Designing an antibody against a Synechococcus aldolase

A protein surface that mixes acidic and basic side chains with exposed nonpolar groups poses a problem of placement. A binder must bring each charge near a suitable partner while covering the rings and aliphatic groups in between. The site considered here, formed by helices and loops of 7,8-dihydroneopterin aldolase from an unclassified Synechococcus, is such a surface, and the binder is an antibody Fv.

Target sequence: MSQTRLVLRGLSFHAHHGYRPEEALLGARFVVDVELQLALVPQEDDLAHTVDYAQVYEAVREEVTQQRYRLIETLADRIAERLWQSYPQVEALTVRVHKPQAPLPGLFDDVYVEIVRHRSSNS

Starting antibody: VH: QVQLVQSGAEVKKPGSSVKVSCKASGYTFARYFIHWVRQAPGQGLEWMGEIIAKFGRIDYNQRFKGRVTITADESTSTAYMELSSLRSEDTAVYYCARGDELLPESLDIWGQGTLVTVSS VL: DIVMTQTPLSLSVTPGQPASISCRSSQSVQIDGIFTYLHWYLQKPGQSPQLLIYEASNRYSGVPDRFSGSGSGTDFTLKISRVEAEDVGVYYCMQSFSPLLTFGQGTKLEIK

In silico complex, binder last:
């Protein structure tokens, strides 16, 4: 089955999320990826099919920069919830929130959380 | 209406354990921290620990670490606090409270409290 | 541990008169211009604590406007402009700056 997927990758923000006050004080770079899977559109008419990626970007930016969460898991979940409610035409979404500067000992490239949602018949 | 309803009062002997339940209703239980706070008779409030069921994150006041176990059951929207090796100074009212998801975290909804009496 | 010290520990007020409660933290509970990790609770006789003020100065939903909070850094104040009989109870400040949440020792408010 063919599906259309809209991807916003590498959305970078400075924000003050964190479990510890030191993290909240200094802030960090947070990177967000969004993948939206759309239902098939049977005709060229796009009235119900269109997802405006500029609006998706703004929704993500608002959640990341206008709220402050203890956990990046919560941030990812809230981004996912907002997009889920705003775009009922989306069959599945993936949200990743990256915190490359996570306060962990040792060397690493990245730390991220991934939230995946699917439309379900039990919803 | 958001509420937290706790299990009933208990009388325990020293050296035993107690498990207090906290059932949530009126909101998405798993997405919020549940905190445990106790109050000895005529005393102030003492934070014991917290849990968030959706992500499985738990944190304890180190004064209780080793004696306190905090758990949650997402399917029943219920948090639990178990205190072991009970002493007479553990006689207190034990509260559960909901934490705000946003920083700075506050405790906006409280359970009714559970009196645990440890008789010597 | 961040120690929260309240003064006075007991307060007896004539109805209709103002009351003021002080809370001092052993270290700053504020990230200047960003966050204030200080909250106020009232525990009425025989009841659970209830949130009054969050982030030092914001009234929680349903809290009368005679309650106000102020302060910064390590020094915070709760004021009641006109004390009413329903205001009787024990007032606590609490900090959420540390992962270890701590409360003040409480201020008992009574009506004369």
């Amino acid at each position: 089955m063919s599906q259309t997927r809209l991807v916003l990758r590498g959305l970078s923000f400075h924000a003050h999320h964190g479990y510890r006050p030191e993290e909240a004080l200094l802030g960090a770079r947070f990177v967000v990826d969004v993948e939206l899977q759309l239902a098939l559109v049977p005709q060229e008419d796009d009235l119900a099919h269109t997802v405006d990626y500029a609006q998706v970007y703004e929704a993500v930016r608002e959640e990341v920069t206008q709220q402050r969460y203890r956990l990046i898991e919560t941030l990812a979940d809230r981004i996912a919830e907002r997009l889920w409610q705003s775009y009922p035409q989306v069959e599945a979404l993936t949200v990743r929130v990256h915190k490359p500067q996570a306060p962990l000992p040792g060397l690493f490239d990245d730390v991220y959380v991934e939230i995946v949602r699917h439309r379900s018949s039990n919803s | 209406q958001v509420q937290l309803v706790q299990s009933g009062a208990e009388v325990k002997k020293p050296g035993s354990s107690v498990k207090v339940s906290c059932k949530a209703s009126g909101y998405t239980f798993a997405r919020y921290f549940i905190h445990w706070v106790r109050q000895a008779p005529g005393q102030g409030l003492e934070w014991m620990g917290e849990i968030i069921a959706k992500f499985g994150r738990i944190d304890y006041n180190q004064r209780f670490k080793g004696r306190v176990t905090i758990t949650a059951d997402e399917s029943t929207s219920t948090a639990y606090m178990e205190l072991s090796s009970l002493r007479s100074e553990d006689t207190a009212v034990y509260y559960c409270a909901r934490g705000d998801e946003l920083l700075p975290e506050s405790l906006d909804i409280w359970g009714q409290g559970t009196l645990v009496t440890v008789s010597s | 541990d961040i120690v929260m010290t309240q003064t006075p520990l007991s307060l007896s007020v004539t109805p209709g008169q103002p009351a003021s409660i002080s809370c001092r933290s052993s270290q700053s509970v504020q990230i200047d211009g960003i966050f204030t990790y200080l909250h106020w609770y009232l525990q009425k006789p025989g009841q659970s604590p209830q949130l009054l003020i969050y982030e030092a100065s914001n009234r929680y939903s349903g809290v009368p406007d005679r309650f106000s909070g102020s302060g910064s850094g390590t020094d915070f104040t709760l004021k009641i402009s006109r004390v009413e009989a329903e205001d009787v109870g024990v007032y606590y400040c609490m900090q959420s700056f540390s992962p270890l949440l701590t409360f003040g020792q409480g201020t008992k408010l009574e009506i004369k």

All structures and binding effects described here come from calculation and would have to be checked by experiment. Antibody residues are marked HC (heavy chain) or LC (light chain) and numbered sequentially along each chain; unmarked residues belong to the target. Each step mutates the parent, the best design so far, and is compared with it.

In the first step, HC L102R makes predicted binding weaker. The leucine, in CDR-H3, rests against the target's Gln67 and Tyr69, whereas the arginine only grazes Gln67. Nonpolar packing seems to be surrendered without a charged partner in return, and the parent is kept.

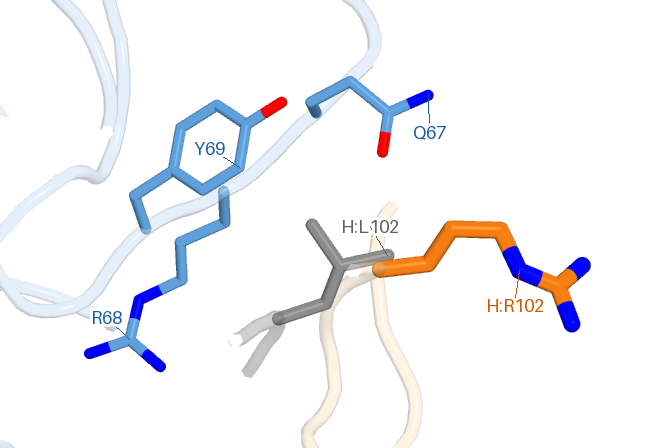
HC L102R near target Gln67, Arg68 and Tyr69, with the old side chain in gray, the new one in orange and target residues in blue. Each close-up shows one of several predicted models, with close polar atoms joined by dashes; only those that persist from model to model count as bonds in the text.

LC I34L, in CDR-L1, is disfavored by the calculation. Both isomers lie against target His16, so the contacts do not explain the difference. Isoleucine stays.

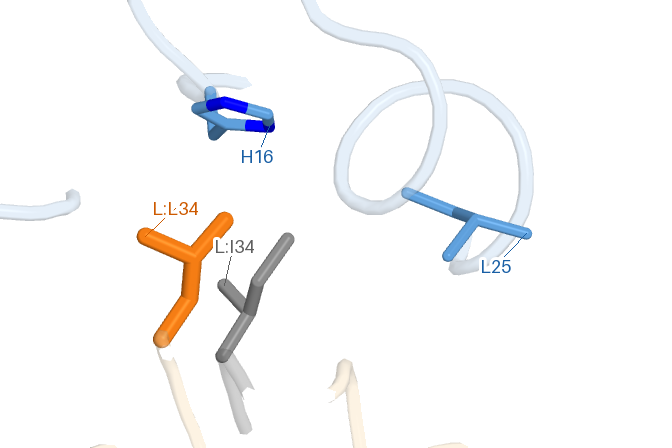
LC I34L beside target His16 and Leu25.

With HC R31Y, computed binding goes down sharply. The CDR-H1 arginine forms salt bridges with Asp77 and Glu81 on a target helix, despite the nearby positive charges of Arg78 and Arg117. The tyrosine variant yields no reliable model of the complex, but losing both ion pairs is a likely cause. The mutation is discarded.

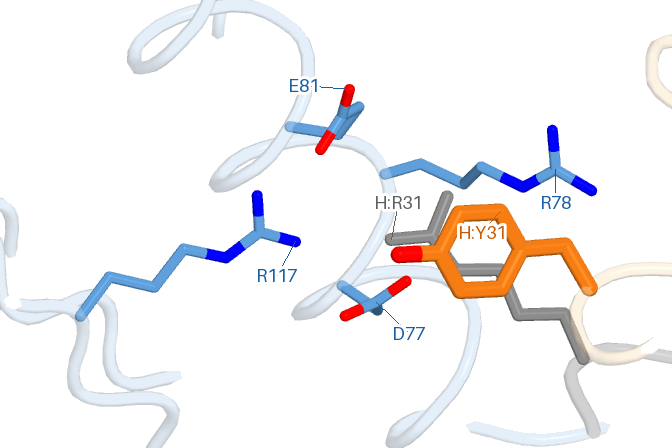
HC R31Y with target Asp77, Arg78, Glu81 and Arg117.

LC F97I underperforms in silico by a wide margin. In the parent, this CDR-L3 phenylalanine lies against target Pro21, and aromatic faces often pair well with proline rings. A smaller, branched side chain may be unable to reproduce that fit, although the variant's binding geometry is too uncertain to tell. Phenylalanine is retained.

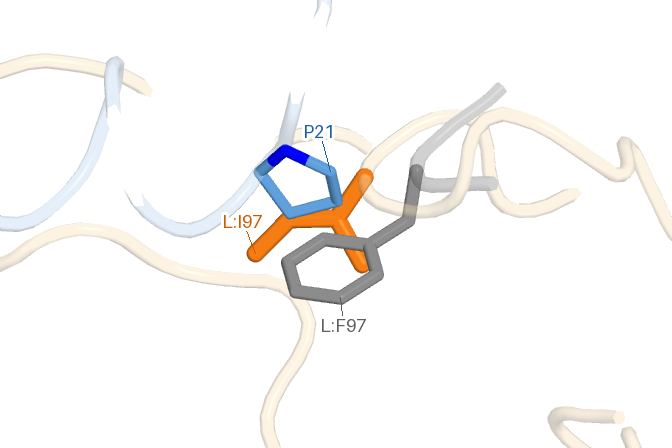
LC F97I next to target Pro21.

For HC L102R+P104Q, the predicted effect is positive. HC Arg102 now forms a salt bridge with Glu63, hydrogen bonds to Tyr69 and lies along Gln67 and the like-charged Arg78. HC Gln104 merely brushes Arg68, where the proline had no consistent target contact. Two interactions disappear: the salt bridge from HC Glu101 to Arg78 and the backbone hydrogen bond from HC Leu103 to Arg68.

Because the same arginine is disfavored alone, its effect evidently depends on HC position 104. Proline restricts the backbone, and replacing it may let CDR-H3 settle differently. The double mutant becomes the parent.

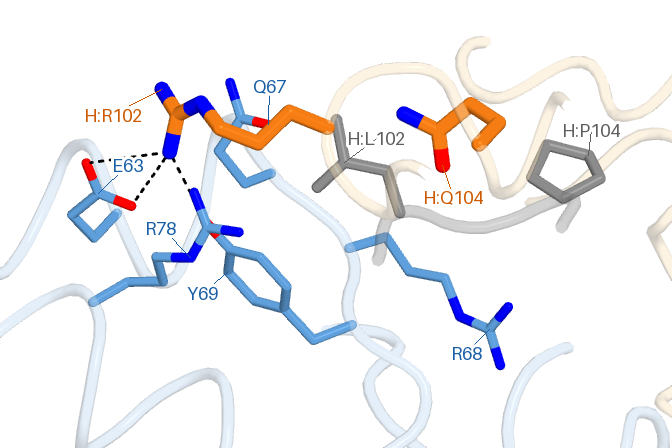
HC L102R+P104Q with target Glu63, Gln67, Arg68, Tyr69 and Arg78.

Combining HC E50Y + LC P99Y weakens predicted binding. HC Glu50, in CDR-H2, hydrogen bonds to Tyr19 and pairs with Arg70; tyrosine preserves the hydrogen bond but cannot supply the charge. LC position 99 contacts Tyr19 with either side chain. The missing salt bridge is a plausible cost, even with new light-chain backbone hydrogen bonds to Arg70, but neither mutation is tested alone. Both are dropped.

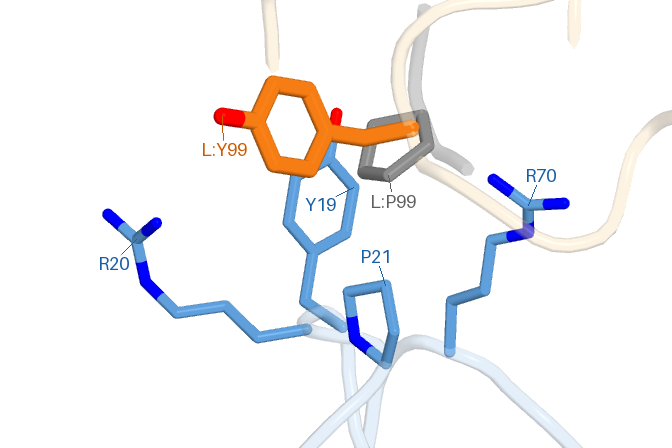
LC P99Y among target Tyr19, Arg20, Pro21 and Arg70.

LC F35E+S98L is strongly disfavored by the calculation. The ring of LC Phe35, in CDR-L1, spans Gln66, Gln67 and Arg68, which glutamate scarcely reaches. LC Leu98 gains packing against Pro21, but HC Arg102 loses its contacts with Glu63, Gln67 and Tyr69. This target loop may be better served by an aromatic cover than by a carboxylate, although the leucine could share the blame. The parent stands.

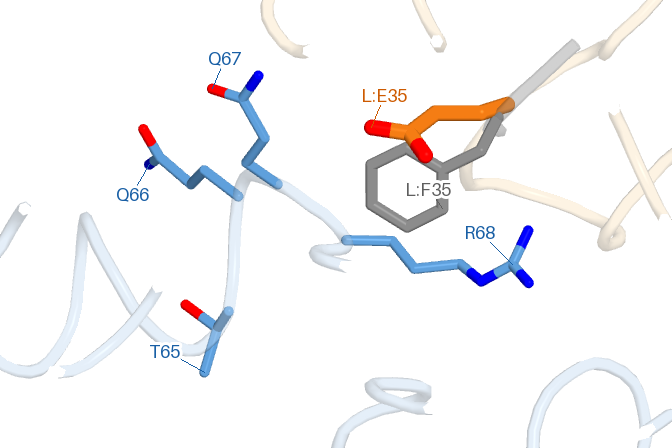
LC F35E alongside target Thr65, Gln66, Gln67 and Arg68.

HC R102S leaves computed binding about level. Serine gives up the salt bridge to Glu63 and the hydrogen bond to Tyr69, making only glancing contacts. The arginine's interactions thus appear to bring little net benefit, perhaps because desolvation and repulsion from Arg78 offset them. With no clear gain from serine, arginine remains.

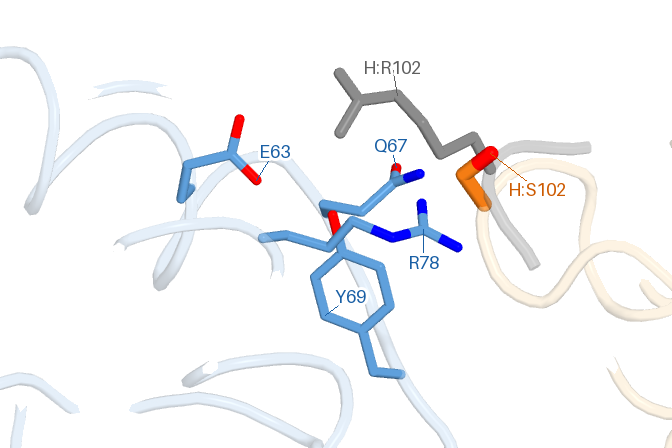
HC R102S with target Glu63, Gln67, Tyr69 and Arg78.

The predicted effect of HC E101P is roughly neutral. Proline maintains the glutamate's packing against Tyr69 and Thr74 while losing its hydrogen bond to the Arg70 backbone. This suggests that the carboxylate, which has no salt bridge in this parent, contributes little where it sits. Proline is not adopted.

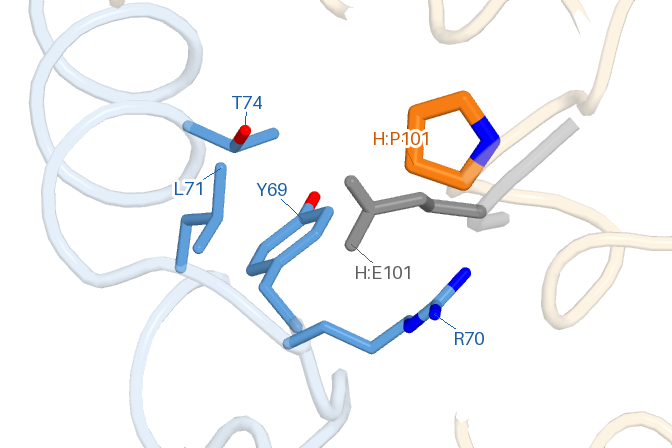
HC E101P near target Tyr69, Arg70, Leu71 and Thr74.

HC R57L + LC I31Y performs much like the parent in silico. In CDR-H2, leucine keeps the arginine's contact with Tyr19 but not with Leu71, which HC Phe55 picks up. In CDR-L1, tyrosine stays on His16 and exchanges Arg68 for Ala24 and Leu25. Packing seems simply to be redistributed, and neither mutation is carried forward.

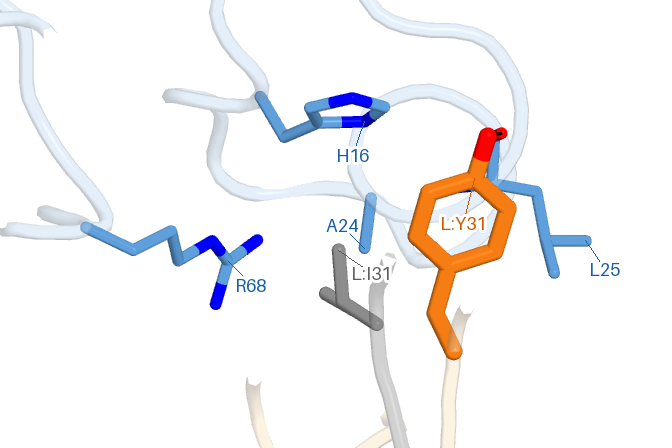
LC I31Y with target His16, Ala24, Leu25 and Arg68.

With HC E101D, computed binding goes up. Aspartate still touches Tyr69 and forms a salt bridge with Arg78 in place of the glutamate's hydrogen bond to the Arg70 backbone. HC Arg31 also gains a backbone hydrogen bond with Arg78. Glutamate and proline both lack the ion pair in this background, so the shorter acid probably helps by positioning its charge better. This variant is the new parent.

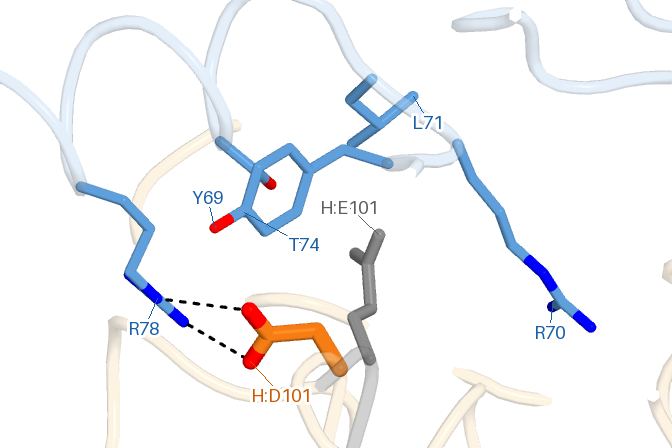
HC E101D with target Tyr69, Arg70, Thr74 and Arg78.

LC Y37F+S98D gives stronger predicted binding. Removing the CDR-L1 tyrosine's hydroxyl sacrifices a hydrogen bond to Arg68 but leaves the ring against that residue. In CDR-L3, a serine that hardly reached Pro21 becomes an aspartate paired with Arg20. The added salt bridge is an attractive explanation, but this step does not separate the two mutations. Both pass into the parent.

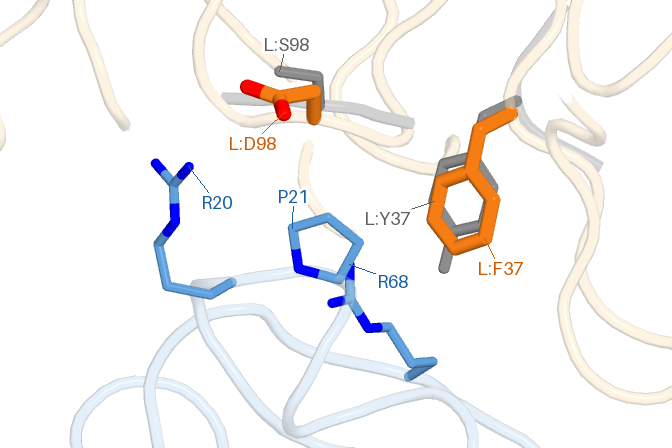
LC Y37F+S98D near target Arg20, Pro21 and Arg68.

For HC D101E+E105W, the predicted effect is strongly negative. Glutamate at HC position 101 keeps the packing on Tyr69 and Thr74 but loses the salt bridge to Arg78, consistent with the earlier comparison of these acids. Tryptophan lies against Arg70 as HC Glu105 did, yet adds bulk and removes a negative charge beside that arginine. Both changes may contribute, and neither is kept.

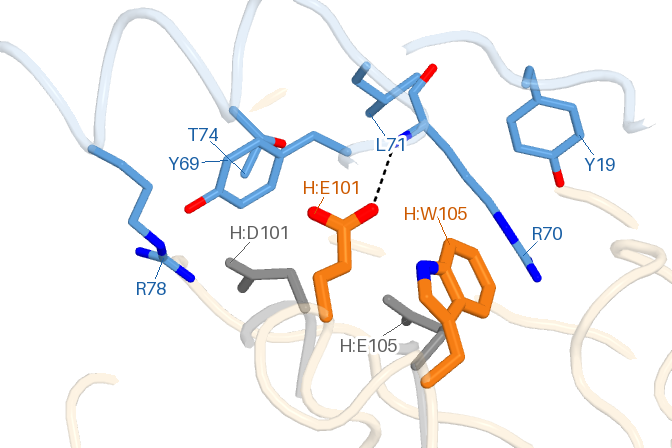
HC D101E+E105W with target Tyr69, Arg70, Thr74 and Arg78.

LC F97Y+P99G underperforms the parent in silico. LC Phe97 sits against Pro21 and Leu25, and LC Pro99 against Tyr19 and Arg20. After mutation, the tyrosine only skims its two partners and the glycine has just a faint contact with Arg70. A more polar ring, a more flexible backbone or both may loosen CDR-L3. The pair is set aside.

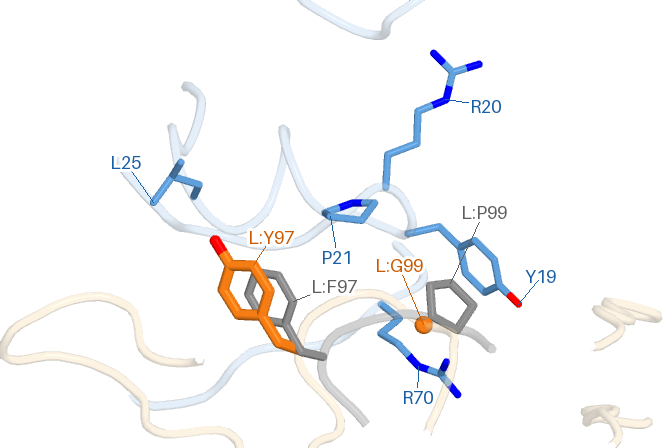
LC F97Y+P99G among target Tyr19, Arg20, Pro21, Leu25 and Arg70.

With HC R31K + LC D98S, predicted binding is essentially unchanged. Lysine preserves the salt bridges to Asp77 and Glu81, suggesting that positive charge is the main requirement there. Serine gives up the Arg20 salt bridge and makes a backbone hydrogen bond with Arg70. Either that ion pair is dispensable or the other changes compensate for it. The parent is retained.

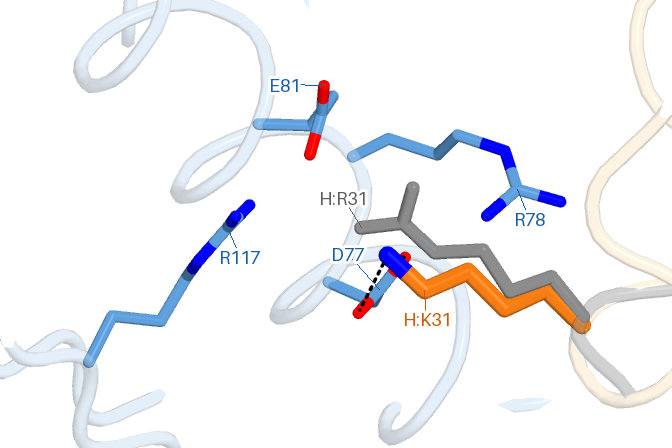
HC R31K with target Asp77, Arg78, Glu81 and Arg117.

The best design overall carries HC E101D+L102R+P104Q and LC Y37F+S98D, and its predicted binding is much stronger than that of the starting antibody. Its interface is modelled with confidence.

Final antibody: VH: QVQLVQSGAEVKKPGSSVKVSCKASGYTFARYFIHWVRQAPGQGLEWMGEIIAKFGRIDYNQRFKGRVTITADESTSTAYMELSSLRSEDTAVYYCARGDDRLQESLDIWGQGTLVTVSS VL: DIVMTQTPLSLSVTPGQPASISCRSSQSVQIDGIFTFLHWYLQKPGQSPQLLIYEASNRYSGVPDRFSGSGSGTDFTLKISRVEAEDVGVYYCMQSFDPLLTFGQGTKLEIK

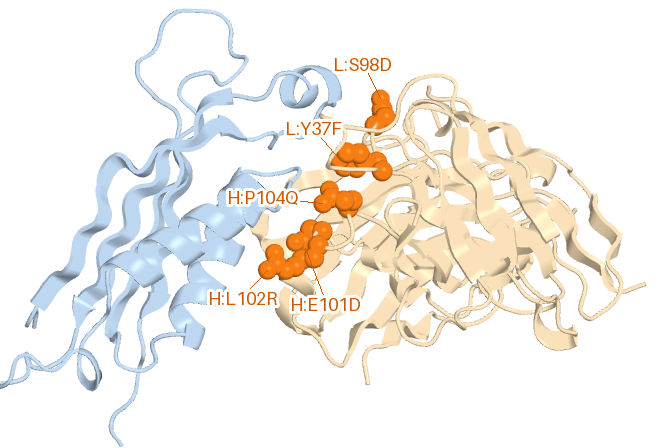
The whole final complex, with the target in pale blue, the antibody in pale orange and side chains that differ from the start as orange spheres.

Against this target, the predictions favor charges matched locally: arginine or probably lysine at HC position 31 for Asp77 and Glu81, and aspartate at HC position 101 for Arg78. Paired mutations also point to keeping HC Glu50 and HC Glu105 beside Arg70. In CDR-H3, HC Gln104 is favored with either arginine or serine at HC position 102. LC Phe37 and LC Asp98, facing Arg68 and Arg20, are supported as a pair.

Around these charges, the predictions favor nonpolar cover: LC Phe97 on Pro21, LC Ile34 in preference to leucine and, on less direct evidence, LC Phe35 across Gln66 to Arg68 and LC Pro99 against Tyr19. The changes to avoid are replacing the key charges with bulky aromatics, giving up the light chain's contacting phenylalanines, and introducing HC Arg102 while HC Pro104 remains.